# Nanobody mutations against a Thermoprotei DUF2067 protein

The target is a DUF2067 domain-containing protein from Thermoprotei, possibly one domain of it: MEMMKAKYLVFSFRNSNEAIRFVEYIQRRLRGENVNIAVKGNKVKVILFRGQQDLDILASIVKKEYKDWILSTRKNVNGLYRHSIARLLRSAILETSIPINSIVDILRLKGFEARIREEYVETTADFDQVLKITELFSRNYKKVLELTGYTPMARRVVAIAMTVCEMDVTLLTEKLIKIGVIFLDGNSGRKSLKMSYREAISKIAELCEEHGDKNY

The starting nanobody, numbered sequentially along the chain: QVQLVESGGGLVQPGGSLRLSCAASGSNFSRNLMGWYRQAPGKQRELVAHISSRGYIDYADSVKGRFTISRDNAKNTVYLQMNSLKPEDTAVYYCNEKDVLPPVGGDPYAPPKDSWGQGTQVTVSS

All structures and binding outcomes here are computed predictions, not measurements.

## I51L + S53D + G55L

With I51L + S53D + G55L in CDR2, the nanobody is expected to be a much weaker binder. Leu51 keeps the isoleucine's contact with target Tyr216, Leu55 rests on target Asp213 and Tyr216, and Asp53 only grazes target Gly111. Losing a flexible glycine may strain the loop, but the contacts offer no clear explanation.

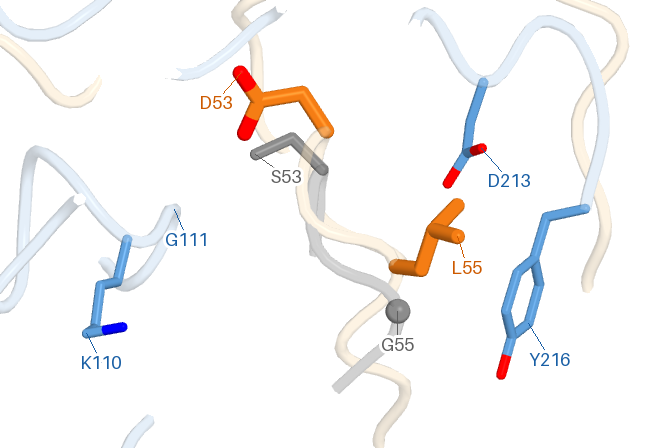
S53D and G55L near target Lys110, Gly111, Asp213 and Tyr216, with old side chains gray, new ones orange and target residues blue. Each close-up shows one of several predicted models, with close polar atoms joined by dashes; the text follows the consensus of the predictions, so the two can differ.

## G106Y

G106Y, in CDR3, is predicted to be helpful and becomes the parent. The glycine had no steady partner, whereas the tyrosine lies against target Asp105, Arg108 and Arg198, hydrogen-bonding to Asp105 and, through its backbone, to Arg198. The loop also resettles, and binder Pro108 forms a backbone hydrogen bond with target Ile116. A large ring with a polar tip plausibly suits this charged helical surface.

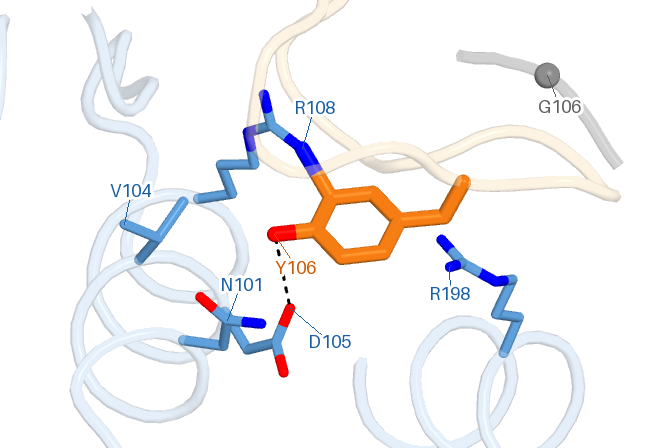
G106Y beside target Asp105, Arg108 and Arg198, with the old binder laid onto the new pose.

## Y106R + A110V + P112R

The CDR3 combination Y106R + A110V + P112R is predicted to be very harmful. None of the new residues holds a steady contact. Gone are the tyrosine's interactions, binder Ala110's backbone bond to target Arg108 and binder Pro112's contact with target Glu113. Adding positive charge near an arginine-rich surface may contribute.

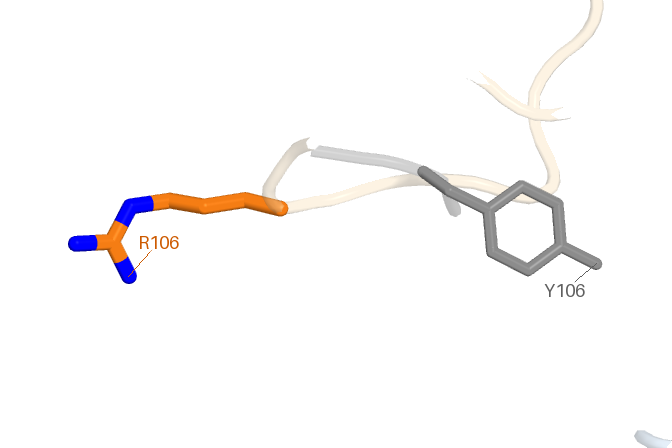
Y106R, with the old binder laid onto the new pose and no target residue close enough to draw.

## D58Q

D58Q, in CDR2, is predicted to be harmless but no improvement, so the parent stays. The aspartate's salt bridge to target Lys75 gives way to glutamine hydrogen bonds with the backbone of target Gly79 and Thr124. Binder Asp61 picks up the lysine, which may compensate.

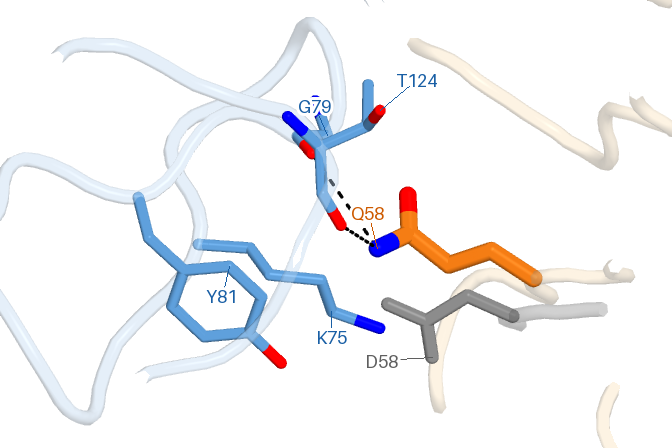
D58Q among target Lys75, Gly79, Tyr81 and Thr124.

## P103D + D114T

P103D + D114T is expected to give a stronger binder, and both CDR3 mutations carry forward. Asp103 merely brushes target Arg198 and Ser202, which the proline did not hold, and position 114 has no steady contact before or after. The benefit may be indirect: binder Lys98 gains a salt bridge to target Glu113, and binder Pro102 settles against target Leu109 and Ile201.

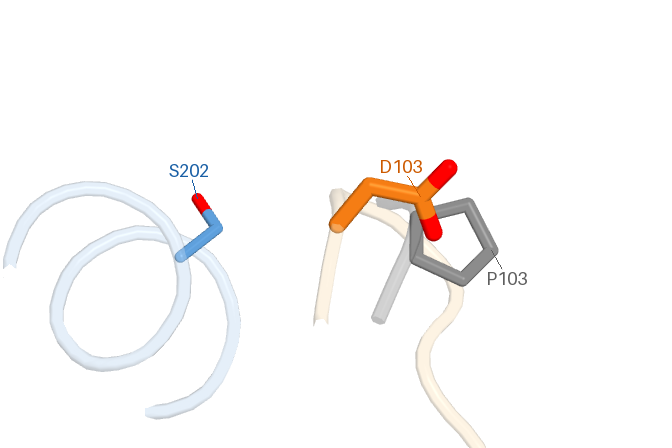
P103D near target Ser202.

## L33R + Y106G

L33R + Y106G is predicted to be harmful. In CDR1, where leucine hardly reached the target, Arg33 hydrogen-bonds to target Thr124 and the Gly111 backbone. Gly106, however, gives up the ring's contact with target Asp105. Since introducing that tyrosine helped on its own, its removal is the likelier cause.

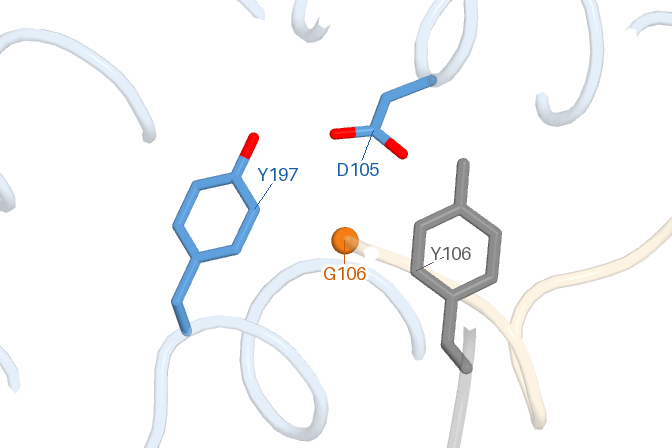
Y106G near target Asp105 and Tyr197, with the old binder laid onto the new pose.

## S52Y + D103Y

A much weaker binder is expected from S52Y + D103Y. Both original residues, in CDR2 and CDR3, touched the target only lightly. The variant cannot be placed reliably on the target, so crowding by the two rings is only a guess.

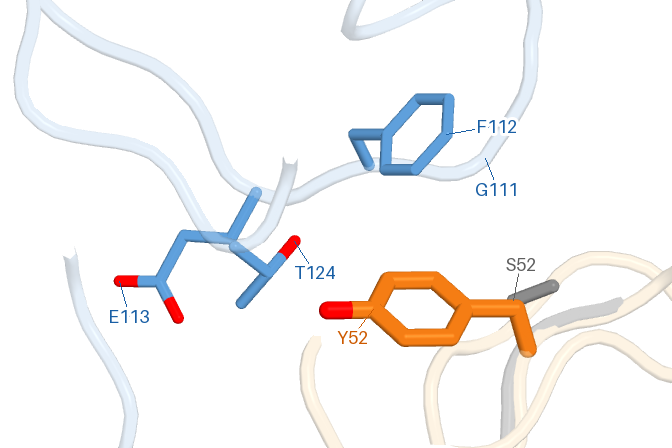
S52Y near target Gly111, Phe112, Glu113 and Thr124, with the variant laid onto the parent's pose.

## L33M

On its own, L33M is predicted to be harmless, and the parent is retained. The longer, flexible methionine reaches target Phe112 and Thr124, where leucine made only glancing contact, but the closer fit brings no evident gain.

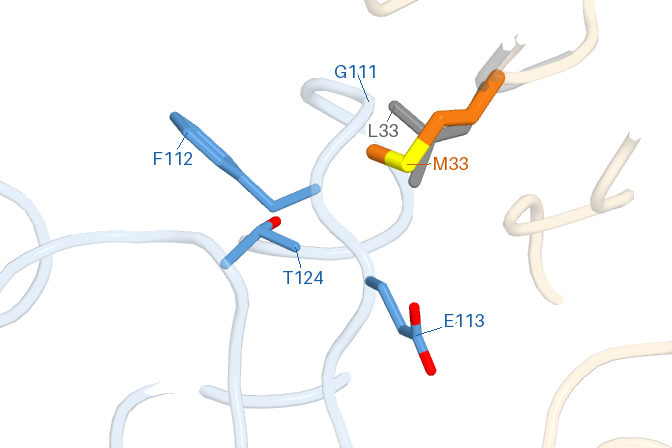
L33M facing target Gly111, Phe112, Glu113 and Thr124.

## S52M + V100L

The pair S52M + V100L is expected to make a weaker binder. Met52 sits more firmly on target Gly111 than serine did, but Leu100 in CDR3 loses the valine's contact with target Phe112. The framework also loosens at target Lys214 and Tyr216, suggesting that extra bulk shifts the nanobody.

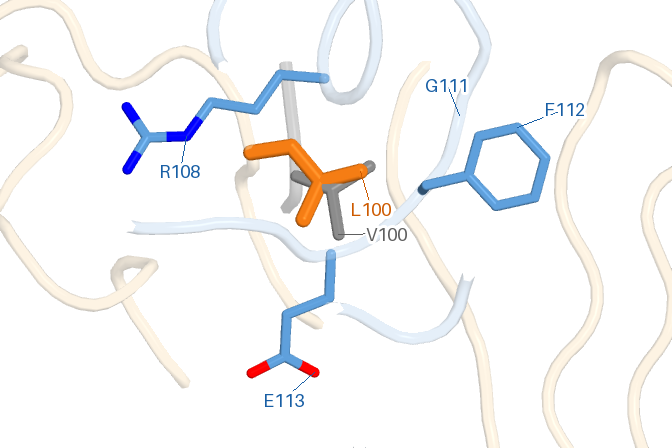
V100L beside target Arg108, Gly111, Phe112 and Glu113.

## D107N + P112W

D107N + P112W, in CDR3, is predicted to do substantial harm. The tryptophan extends the proline's contact with target Glu113 to Leu80, Ala114 and Arg115. Yet Asn107 loses the backbone bond to target Arg108, and binder Arg31 loses its salt bridge to target Glu209. A broader local contact may come at the expense of the overall fit.

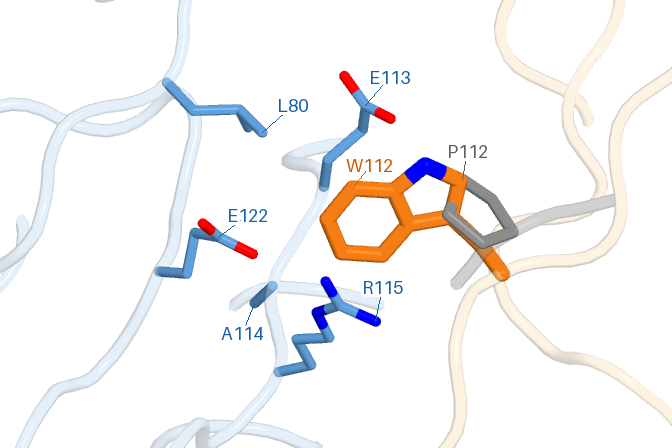
P112W among target Leu80, Glu113, Ala114 and Arg115.

## L33K + Y106H

L33K + Y106H is likewise expected to be a far weaker binder. Lys33 gains a salt bridge to target Glu113, while His106 leans on target Arg198 instead of Asp105, and the link from binder Arg31 to target Glu209 breaks. The smaller ring may substitute poorly for tyrosine, though the lysine could share the blame.

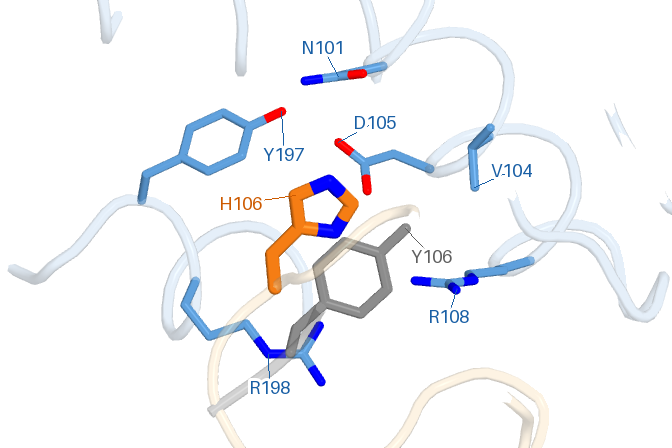
Y106H near target Asp105, Arg108, Tyr197 and Arg198.

## S30V + L33F

In CDR1, S30V + L33F is predicted to be strongly harmful. Position 30 stays marginal and Phe33 meets target Thr124, but binder Val100 comes away from target Gly111 and Phe112, and binder Arg31 from target Glu209. The rigid ring may displace its neighbors in a way methionine does not.

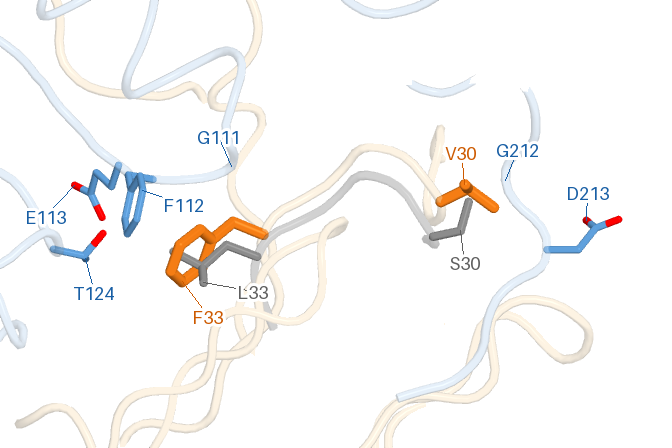
L33F and S30V near target Phe112, Thr124, Gly212 and Asp213.

## R54F + P108G

R54F + P108G is expected to yield a much weaker binder. In CDR2, Phe54 removes a positive charge beside target Lys110 and adds contact with target His211. In CDR3, Gly108 keeps the backbone bond to target Ile116 but loses the proline's packing against that residue and Asn101. Lost packing and rigidity may outweigh any electrostatic relief.

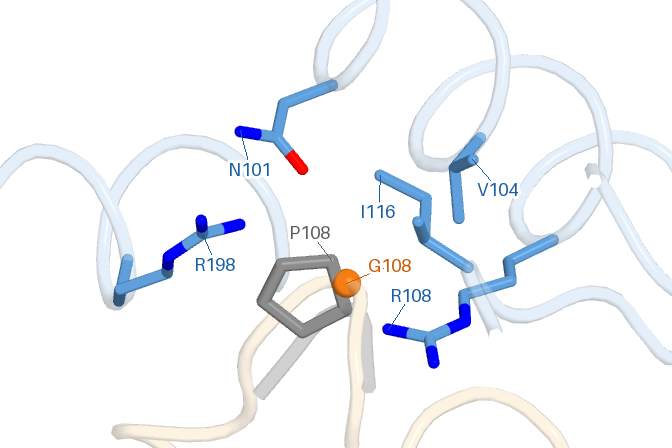
P108G near target Asn101, Val104 and Ile116.

## L33M + D58N + P102S

Together, L33M + D58N + P102S are predicted to be helpful, giving a new parent. Met33 again reaches target Phe112 and Thr124, and Asn58 replaces the salt bridge to target Lys75 with a hydrogen bond. Ser102 surrenders the proline's contacts with target Arg108, Leu109 and Ile201, but its neighbors move in: binder Leu101 and Asp103 engage target Arg108, and binder Val104 meets target Asp105. L33M alone changed little, so the gain probably involves the other mutations, perhaps by reseating CDR3.

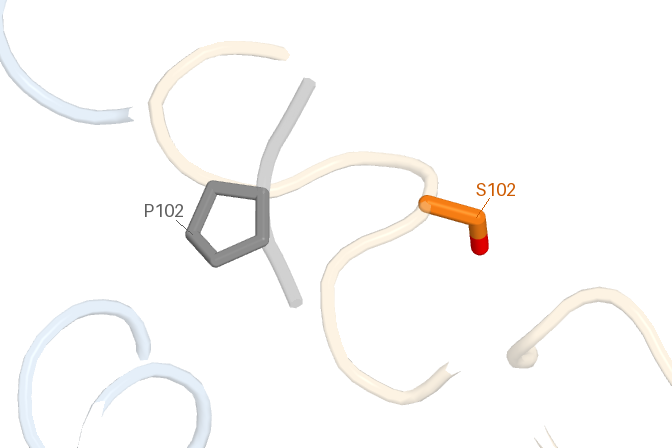
P102S, with the old binder laid onto the new pose and no target residue close enough to draw.

## S53F + G105N + Y106S

S53F + G105N + Y106S is predicted to be very harmful. Phe53 firms up a faint contact with target Gly111, but Asn105 loses the glycine's backbone bond to target Asp105. Ser106 still touches target Arg198, though without a ring. The CDR3 tip may depend on both glycine's flexibility and tyrosine's bulk.

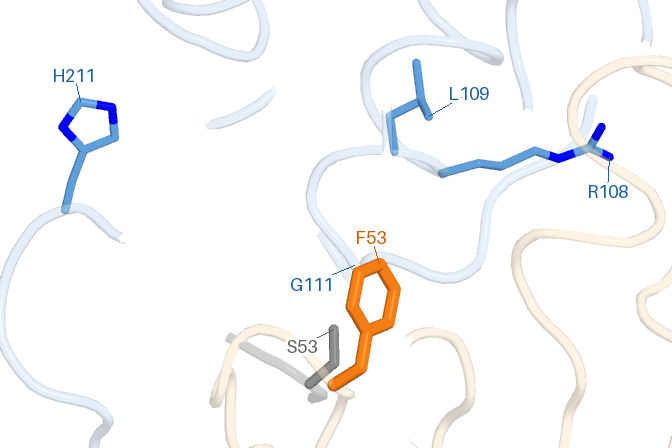
S53F near target Arg108, Leu109, Gly111 and His211.

## S102G

With S102G, a weaker binder is expected. The serine only skimmed target Arg198, yet with glycine, binder Asp103 loses its backbone bond to target Arg108 and binder Val104 leaves target Asp105. Position 102 probably matters by shaping the loop, which glycine may leave too loose.

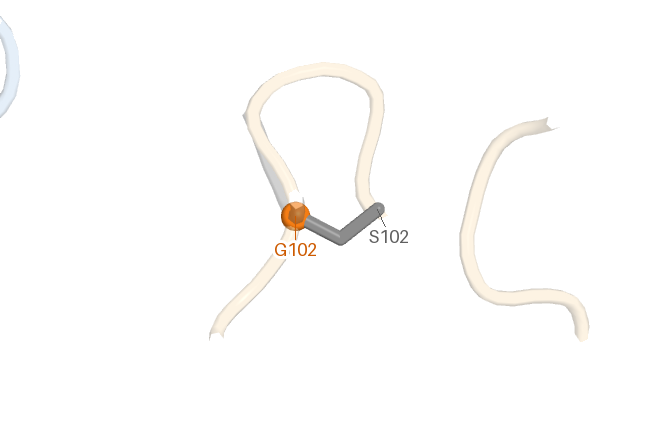
S102G, with no target residue close enough to draw.

## What the target wants

The best design carries L33M + D58N + P102S + P103D + G106Y + D114T and is expected to be a much stronger binder than the start: QVQLVESGGGLVQPGGSLRLSCAASGSNFSRNMMGWYRQAPGKQRELVAHISSRGYINYADSVKGRFTISRDNAKNTVYLQMNSLKPEDTAVYYCNEKDVLSDVGYDPYAPPKTSWGQGTQVTVSS

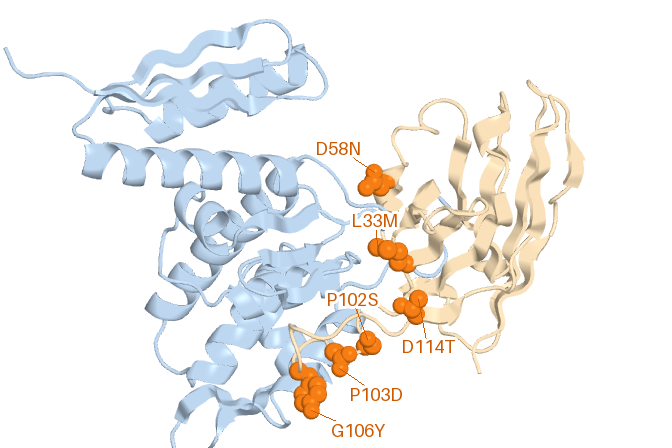
The final complex, with the target pale blue, the binder pale orange and the mutated side chains as orange spheres.

The predictions favor a CDR3 fitted around target Asp105, Arg108 and Arg198. On the binder, tyrosine at 106 has the clearest support, and serine beats glycine at 102. Binder Asp103, Gly105, Asp107 and Ala110 supply backbone hydrogen bonds, while Leu101, Val104 and Pro108 offer nonpolar surfaces to target Leu109, Ile201 and Ile116.

Around target Gly111 to Glu113, the favored binder has compact Val100 and Pro112, a positive Lys98, and leucine or methionine at 33. Binder position 58, facing target Lys75, accepts an acid or an amide. Framework Leu47, Arg71 and Asn73, never varied, hold the target's Val77 loop and C-terminal tail.

The predictions argue against replacing binder Tyr106, Gly105 or the prolines at 108 and 112, adding bulk at 52, 53 or 55, or putting a positive or aromatic residue at 33. These warnings come largely from combined mutations, so individual blame is uncertain. Throughout, a new local contact seems to count for less than keeping CDR3 well seated.